Side-chain replacements in a nanobody directed at translation initiation factor 5A

A protein surface that mixes charged and nonpolar groups poses a double problem: a partner must cover the hydrophobic side chains while compensating any polar group that it strips of water. The site examined here, on translation initiation factor 5A from Hyperthermus butylicus, presented such a mixture, largely on β-strands. All structures and binding outcomes reported below were computed, and none was measured.

Target sequence: MSVTYATLGELKVGSYIVIDGEPCRIVEMSKAKTGKHGSAKAHVVAVCLFSGNKKTLTAPVDARVEVPIIDKRIGQVIADMGDMVQIMDMETYETFEVEKPKDEDLKSKLQPGVEVEYWVVMGRYMITRVRGAPKS

Starting nanobody sequence: DVQLVESGGGLVQPGGSLRLSCAASGFTDSIFQMGWFRQAPGKEREFIGSIFIILNVIFYAVSEKGRFTISRDNSKNTLYLQMNSLRPEDTAVYYCAAIGLDDNEAFPYWGQGTLVTVSS

Modelled complex:
């Protein structure tokens, strides 16, 4: 299962939402009072996790929206391939090529032997955290 | 212990510039997002802009008109706000805020703020 459901009004800054088929994180949210007789509308600005694109959504607070499921996994870097690293999942021992993160601090810490947390979101991968020093 | 410490505030004349800094420390996990807010006397706190750190993407509030620039020092977890062409209405306490990788709520970490006064 790659998504769950919520109403838009249940979400807040920091929540995840699917917009145009992309998993995004809400970075701004406001509610417009369009009248006391119906539900308010929410204006959402979100940043997509993989593209970095800014997306917006305006909908009633009771609108049903998709919320991506984030599967947090532990991996070990086994090869540095330039723009990519090869990671072995520490539970399944399967290997994947994953793009290095854009953040220079996080990118600079990626070397063979390092344990990382990576996310699987709607079938795509991102490295989010370095967990520790290389293992011998 | 998570700490955010702002600096660089002060008295400046209209048309002047200031650069604010926010040093982050004590995070046990990666910082996901850092941002700048301000609060003028008697007004609600106003979002200025933030950086989405993992993607290295900066975004500004819809109301922001291009006088302020956010940047980050990747090696030191320091966020900057360059403020140019300052006006008296920019007088406010400026706050740095952050959200960690495992947080699912609006900015839980805040600095003490730094006062910017714009007057002749």
């Amino acid at each position: 299962m790659s998504v769950t459901y919520a109403t838009l009004g249940e979400l807040k800054v920091g929540s995840y939402i699917v917009i145009d088929g992309e998993p995004c994180r809400i970075v701004e949210m406001s509610k417009a009072k369009t009248g006391k007789h119906g539900s308010a509308k929410a204006h959402v600005v979100a940043v997509c996790l993989f593209s970095g694109n800014k997306k917006t959504l305006t909908a009633p607070v009771d609108a049903r929206v998709e919320v991506p499921i984030i599967d947090k996994r532990i991996g070990q870097v086994i090869a540095d391939m330039g723009d990519m690293v090869q990671i072995m999942d520490m539970e399944t021992y399967e290997t994947f090529e994953v793009e290095k993160p854009k953040d220079e601090d996080l990118k600079s810490k990626l070397q063979p032997g390092v344990e990382v947390e990576y996310w699987v979101v709607m079938g795509r991968y991102m490295i989010t955290r370095v967990r520790g020093a290389p293992k011998s | 212990d998570v700490q955010l410490v702002e600096s660089g505030g002060g008295l400046v004349q209209p048309g002047g510039s200031l650069r604010l800094s926010c040093a982050a420390s004590g995070f046990t996990d990666s910082i996901f997002q850092m941002g700048w807010f301000r609060q003028a006397p008697g007004k609600e706190r106003e979002f200025i802009g933030s950086i989405f750190i993992i993607l290295n993407v900066i975004f500004y509030a819809v109301s922001e008109k291009g006088r302020f620039t956010i940047s980050r020092d990747n090696s030191k977890n320091t966020l900057y706000l360059q403020m140019n062409s300052l006006r008296p209405e920019d007088t406010a306490v400026y706050y740095c805020a952050a959200i960690g990788l495992d947080d699912n709520e609006a900015f839980p970490y805040w600095g003490q703020g730094t006062l910017v006064t714009v007057s002749s």

Numbering is sequential along each chain and follows no antibody scheme. Each round modified the incumbent, the best design up to that point. Replaced residues always belong to the binder, and the partners they touch to the target.

1. The first round combined I54Y/L101Y. Ile54, in CDR2, had formed backbone hydrogen bonds with target Lys102 and Asp103 and rested against Thr128, while Leu101, in CDR3, had touched Thr128 and Arg129. Our calculations indicated that the pair strongly disfavored complex formation, and the starting design was retained. No reliable binding geometry emerged. One or both rings may have been too bulky for the space around Thr128.

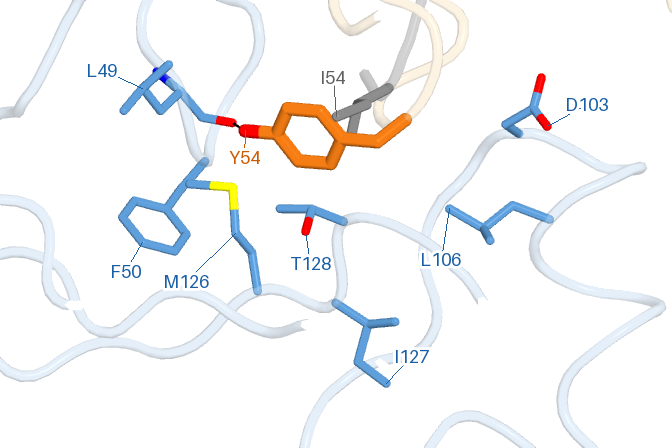
I54Y near target Asp103, Met126 and Thr128, with the old side chain in gray, the new in orange and target residues in blue. Throughout, dashed lines are the polar contacts of just the one model drawn; the text follows the consensus of the predictions, so the two can differ.

2. In I54E/F59W/D103Y/E105L, Ile54 was replaced along with Phe59, which lay against target Val27, binder Asp103, whose backbone bonded to Arg25, and Glu105, which paired with Lys12. The variant was annotated as sharply lowering predicted affinity and was discarded. The complex could not be modelled with confidence. Burial of a charge at position 54 and removal of the salt bridge were possible but inseparable causes.

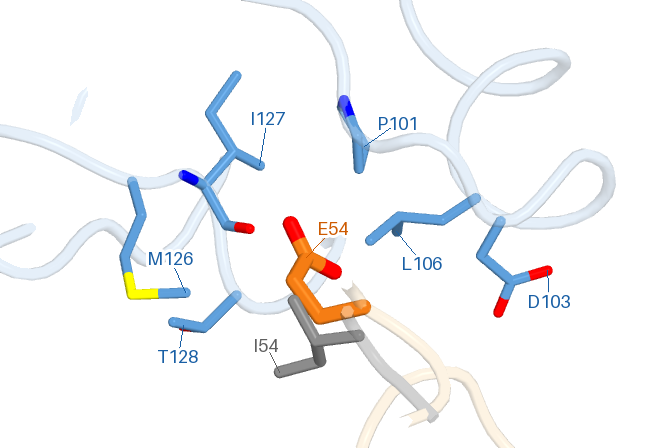
I54E beside target Leu106, Met126 and Thr128.

3. N104T altered a CDR3 asparagine that only grazed the target around Gly14, Tyr16 and Arg25. With this modification, computed affinity held steady, and the incumbent stayed. Thr104 formed a backbone hydrogen bond with target Ser15, perhaps offset by lost packing between binder Ala106 and target Val13.

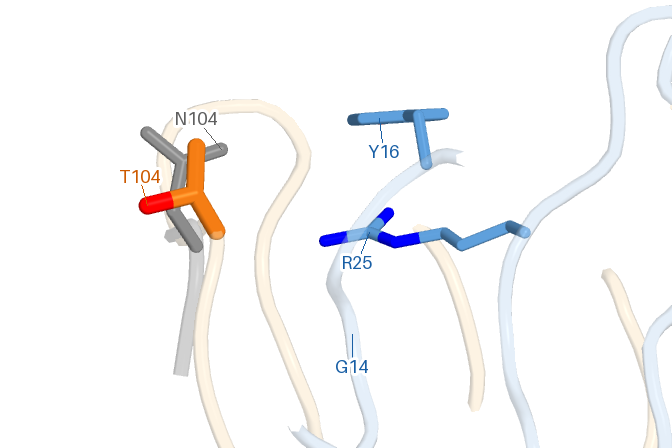
N104T with target Gly14, Tyr16 and Arg25.

4. F59V/L101P replaced the ring lying on target Val27 and the leucine against Thr128 and Arg129. The calculations indicated that this strongly favored complex formation, and the variant became the incumbent. Val59 reached Val27, Val47 and Lys54, while Pro101 kept Thr128 and bonded through its backbone to Lys72, which lost its salt bridge to binder Asp102. Valine may have seated more easily, or proline may have stiffened CDR3; neither was tested alone.

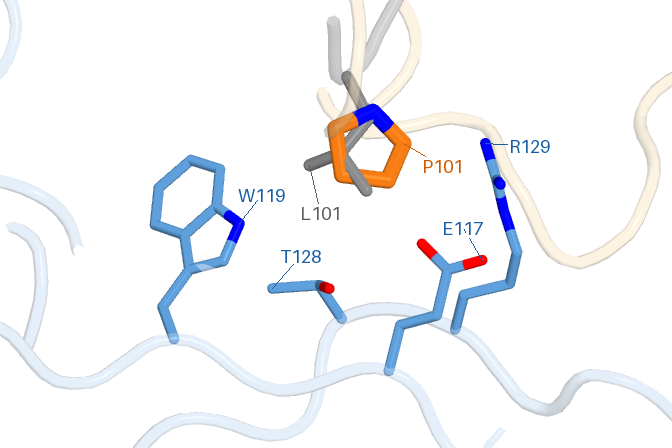
L101P among target Glu117, Trp119, Thr128 and Arg129.

5. Next came I54V/L55I/N104F/A106G. Ile54 had contacted target Lys102, Met126 and Thr128, Leu55 had met Leu49, Asn104 had brushed Lys72, and Ala106 had touched Val13 and bonded to Arg25. The variant was annotated as affinity-enhancing in the model and was carried forward. Val54 added contacts with target Pro101 and Asp103, Ile55 retained Leu49, Phe104 covered Ile70 and Lys72, and Gly106 kept the backbone bond to Arg25. Binder Ile99 also reached Arg25, suggesting that CDR3 had settled more closely.

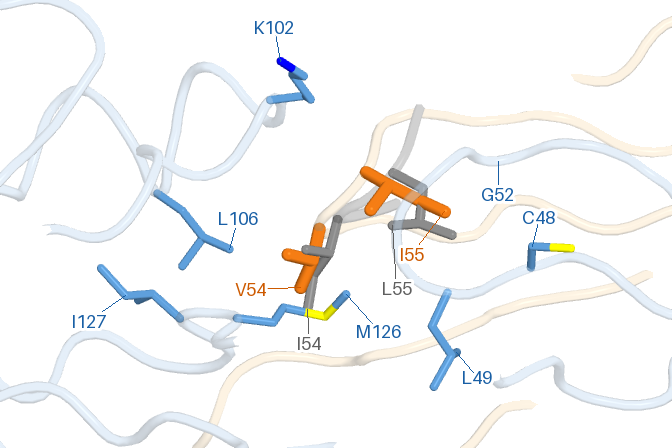
I54V and L55I near target Leu49, Lys102 and Met126.

6. V54I/I55L/I99M/P101L changed the residues lying, respectively, on target Met126, Leu49, Arg25 and Thr128. Predicted affinity remained about level through these replacements, which were not adopted. Each larger side chain found additional packing: Ile54 with Leu106, Leu55 with Met126, Met99 with Gly14 and Leu101 with Trp119. Losses elsewhere, including that of binder Val59 against target Lys54, may have balanced the gains.

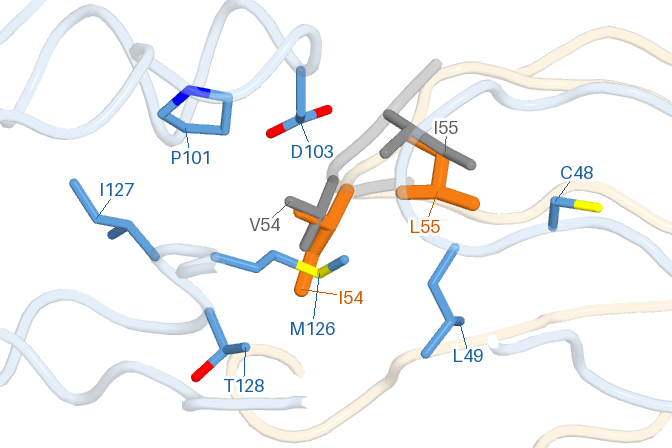
V54I and I55L near target Leu49, Met126 and Thr128.

7. G106A restored a methyl group to the residue whose backbone bonded to target Arg25. Our calculations indicated that it strongly disfavored association, so glycine was kept. Ala106 lost that bond and merely skimmed the surface, while binder Ile99 left Arg25 and binder Pro101 lost a hydrogen bond to Trp119. In this version of CDR3, a close approach probably depended on the small size or backbone freedom of glycine.

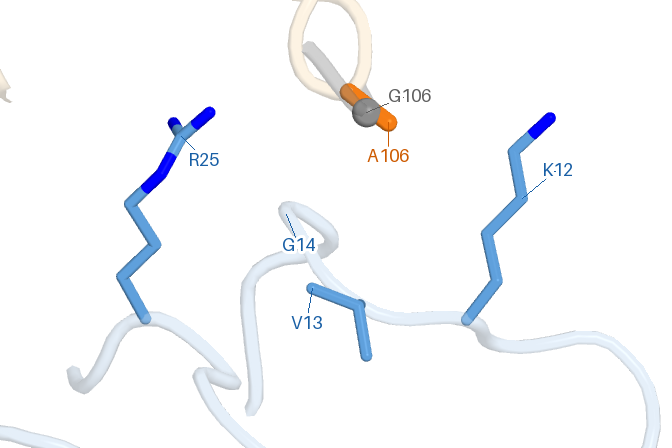
G106A with target Lys12, Val13, Gly14 and Arg25.

8. T28V/V54I/V59F/I99R involved Thr28, which had no stable partner, Val54 on target Met126 and Thr128, Val59 on Val27, Val47 and Lys54, and Ile99 on Arg25. The variant was classed as severely lowering computed affinity and was dropped. Val28 remained unengaged, and Ile54 and Phe59 kept most of the earlier contacts, but Arg99 placed a positive charge beside Arg25. Repulsion was a plausible cause, although the return of Phe59 may also have contributed.

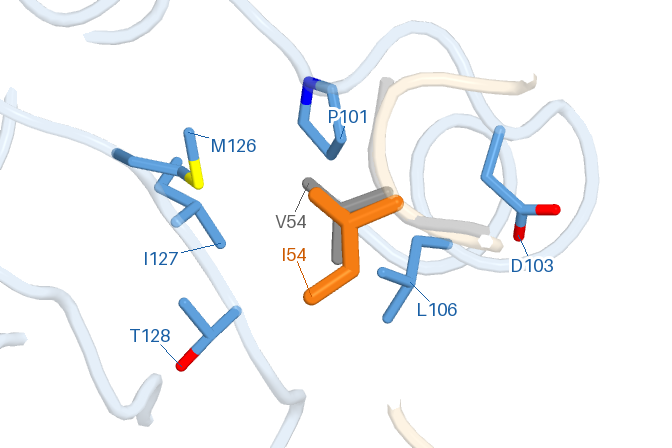
V54I beside target Asp103, Met126 and Thr128.

9. In I55L/P101L/F104T/G106A, the outgoing residues had engaged target Leu49 (Ile55), Trp119, Thr128 and Arg129 (Pro101), Ile70 and Lys72 (Phe104), and Arg25 (Gly106). With the binder so modified, expected affinity fell, and the incumbent stood. Both leucines remained packed, but Thr104 made only glancing contact, and the backbone of Ala106 bonded to Val13 in place of Arg25. The decline was consistent with the alanine penalty of round 7, though smaller.

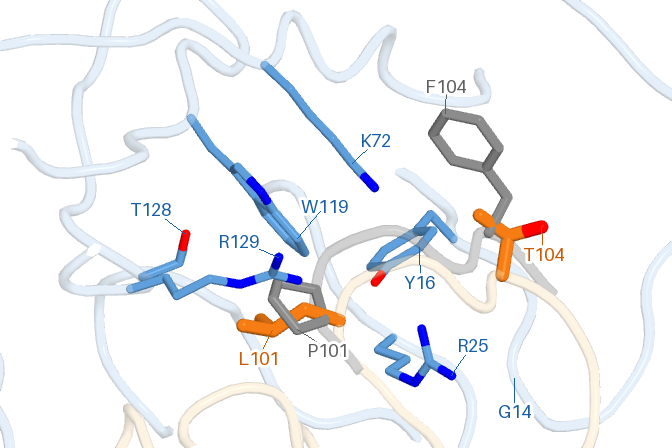
P101L and F104T near target Tyr16, Lys72, Trp119 and Thr128.

10. N56G/G100D removed a side chain that leaned on target Lys102 and added one where glycine had no persistent contact. The calculations indicated that the pair slightly favored complex formation, and it became the incumbent. Gly56 and Asp100 scarcely reached Lys102 and Arg129, respectively, while binder Val57 gained contact with target Gly52. Attraction between Asp100 and Arg129 was conceivable, but the contacts did not clearly explain the small gain.

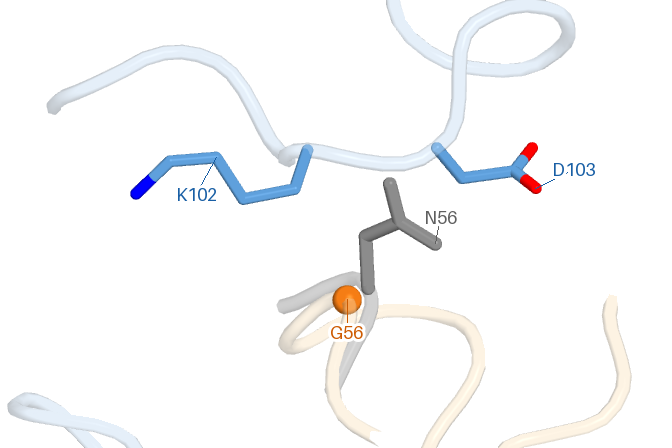
N56G next to target Lys102 and Asp103.

11. F52W enlarged a CDR2 ring seated across target Arg25, Val27 and Val47. The variant was annotated as strongly affinity-lowering in the prediction and was rejected. No dependable arrangement of the chains was found. Because this replacement stood alone, it suggested that phenylalanine already filled the available space and that an indole could not be accommodated.

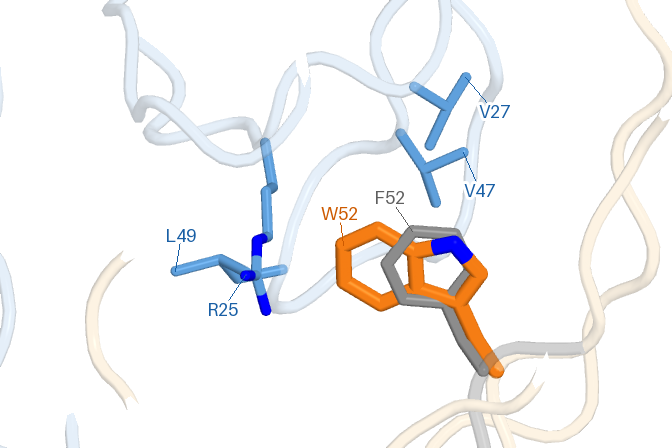
F52W with target Arg25, Val27, Val47 and Leu49.

12. S30Q/P101E/D102E/F104Y followed. Ser30 had bonded to the backbone of target Thr128, Pro101 had rested on Trp119 and Thr128, Asp102 had paired with Arg129 close to Glu117, and Phe104 had contacted Tyr16, Arg25, Ile70 and Trp119. Through these replacements predicted affinity fell steeply, and none was kept. The model gave no trustworthy complex. Additional negative charge near target Glu117, in place of a nonpolar contact, offered one tentative explanation.

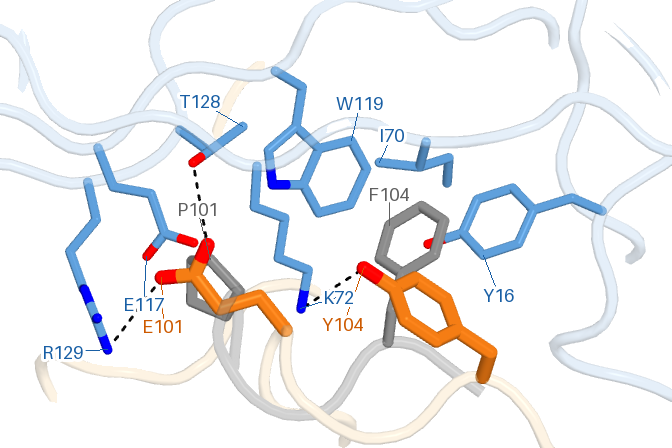
F104Y and P101E near target Tyr16, Ile70, Glu117 and Trp119.

13. F104N removed the ring lying on target Ile70 and Trp119, at a residue whose backbone bonded to Tyr16 and Arg25. Our calculations indicated that it was roughly neutral toward complex formation, and Phe104 was retained. Asn104 hydrogen-bonded to target Lys72, as did the backbones of binder Pro101 and Asp103. Polar contacts apparently could substitute for aromatic packing here.

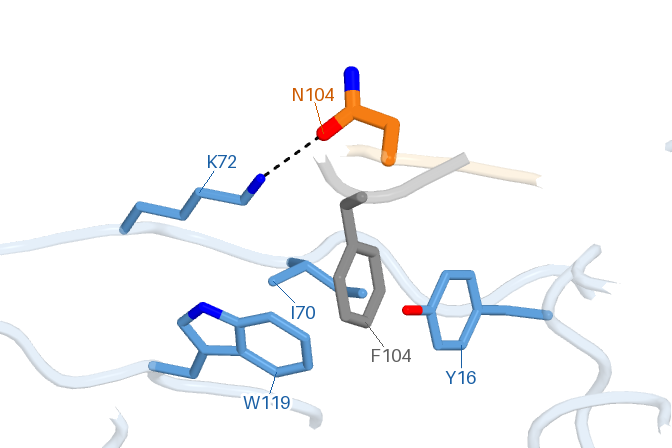
F104N among target Tyr16, Ile70, Lys72 and Trp119.

14. I55W put an indole where isoleucine had met target Leu49. The variant was classed as greatly reducing modelled affinity, leaving the incumbent unchanged. Its placement on the target was too uncertain to assign contacts. Since leucine and isoleucine had both been accommodated, the likely difficulty was the size of tryptophan.

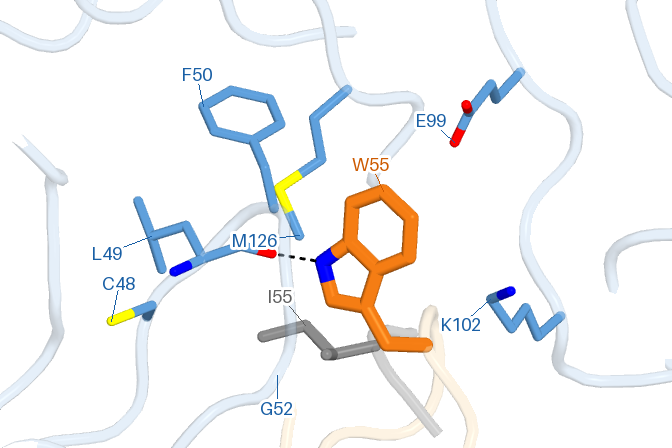
I55W near target Leu49, Phe50, Lys102 and Met126.

15. I99M, previously part of round 6, was now applied alone to the isoleucine resting on target Arg25. With this modification computed affinity rose, giving a new incumbent. Met99 still lay against Arg25, while binder Phe32 and Glu105 gained contacts with target Thr128 and Tyr16, respectively. A flexible, unbranched and uncharged chain may have conformed better to the arginine.

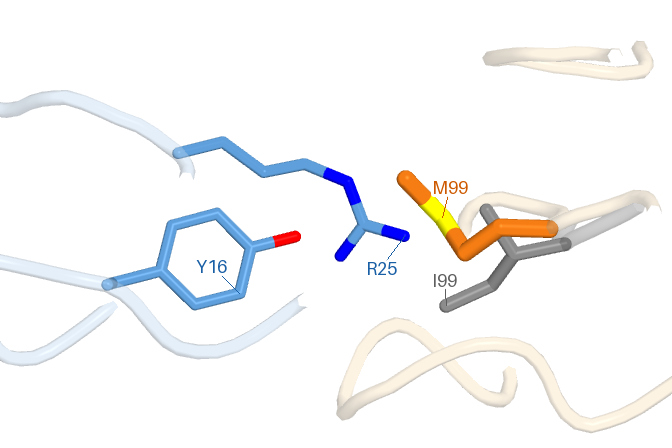
I99M beside target Tyr16 and Arg25.

16. V57L lengthened a CDR2 side chain that touched target Gly52. The calculations indicated little effect on complex formation, and valine stayed. Leu57 additionally reached target Val47, but binder Phe32 and Phe52 lost contact with target Leu49 and Arg25, respectively. Packing seemed to have been redistributed without net benefit.

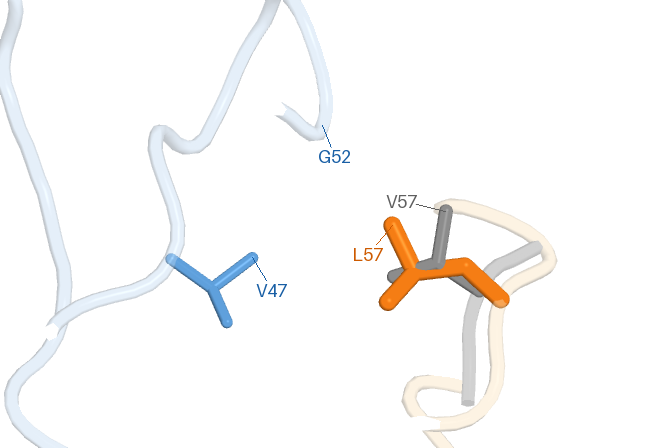
V57L with target Val47 and Gly52.

17. D29R/F52A/V54N/V57F altered Asp29, which lay against target Arg129, Phe52 on Arg25, Val27 and Val47, Val54 at Lys102 and Met126, and Val57 on Gly52. The variant was annotated as sharply lowering predicted affinity and was set aside. No credible bound structure resulted. Loss of the Phe52 ring and repulsion between binder Arg29 and target Arg129 were both plausible, but neither was isolated.

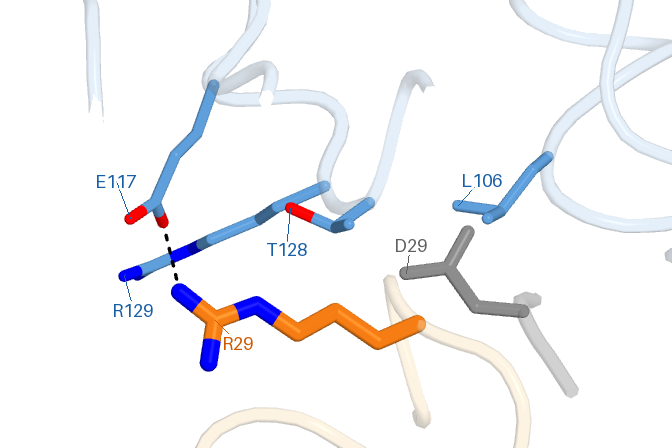
D29R near target Glu117, Thr128 and Arg129, with the old binder superimposed on the new pose.

18. S30H/V54F replaced the serine contacting target Thr128 and Arg129 and the valine contacting Lys102 and Met126. Expected affinity fell with this pair, and the incumbent was kept. His30 hydrogen-bonded to Arg129 in place of the Thr128 backbone, and Phe54 left Met126 for a patch including Leu106, Ile127 and Arg129. Binder Phe32 meanwhile lost target Trp119, suggesting that the larger residues gained contacts at the expense of the existing fit.

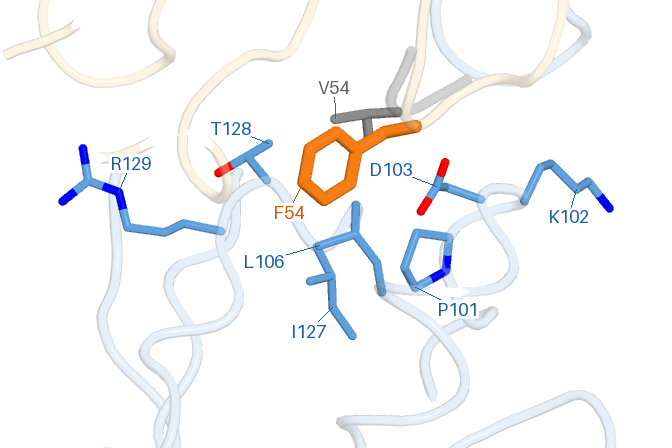
V54F among target Lys102, Leu106, Ile127 and Arg129.

The best design overall was that of round 15, which carried I54V/L55I/N56G/F59V/I99M/G100D/L101P/N104F/A106G. It was predicted to bind far better than the starting nanobody, and its interface was modelled with confidence.

Final nanobody sequence: DVQLVESGGGLVQPGGSLRLSCAASGFTDSIFQMGWFRQAPGKEREFIGSIFIVIGVIVYAVSEKGRFTISRDNSKNTLYLQMNSLRPEDTAVYYCAAMDPDDFEGFPYWGQGTLVTVSS

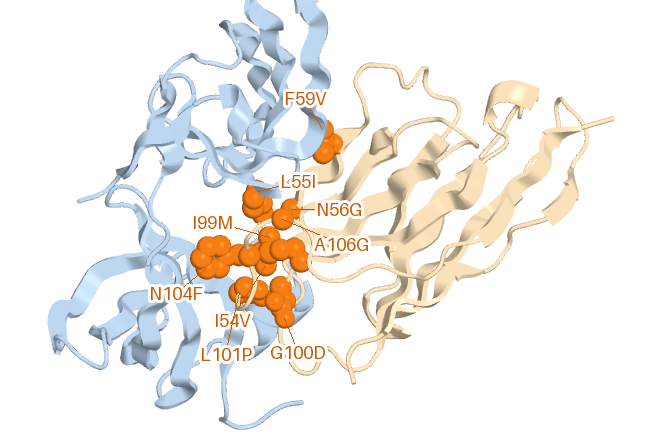
The whole final complex, with the target in pale blue, the binder in pale orange and side chains that differ from the start as orange spheres.

Taken together, the predictions favored a closely fitted nonpolar surface edged by backbone hydrogen bonds. Binder Phe52 covered target Arg25, Val27 and Val47, and binder Phe32, which was never varied, spanned target Leu49, Trp119, Met126 and Thr128. Around these rings, the favored designs carried modest aliphatic side chains at binder positions 54, 55, 57 and 59. The largest predicted gain came jointly from Val59 and Pro101 of the binder. The clearest individual preferences were for methionine at 99 and glycine at 106, both meeting target Arg25, whereas position 104 accepted either an aromatic or a small polar residue. Binder Asp102 and Arg72 supplied salt bridges, the former to target Lys72 and Arg129 and the latter to target Asp103.

The predictions disfavored tryptophan at binder positions 52 and 55 and even a methyl group at 106. Less certainly, because the evidence came from combined replacements, they also argued against aromatic or polar residues at 54, tyrosine or glutamate at 101, and arginine at 29 or 99, where the target already presented a positive charge.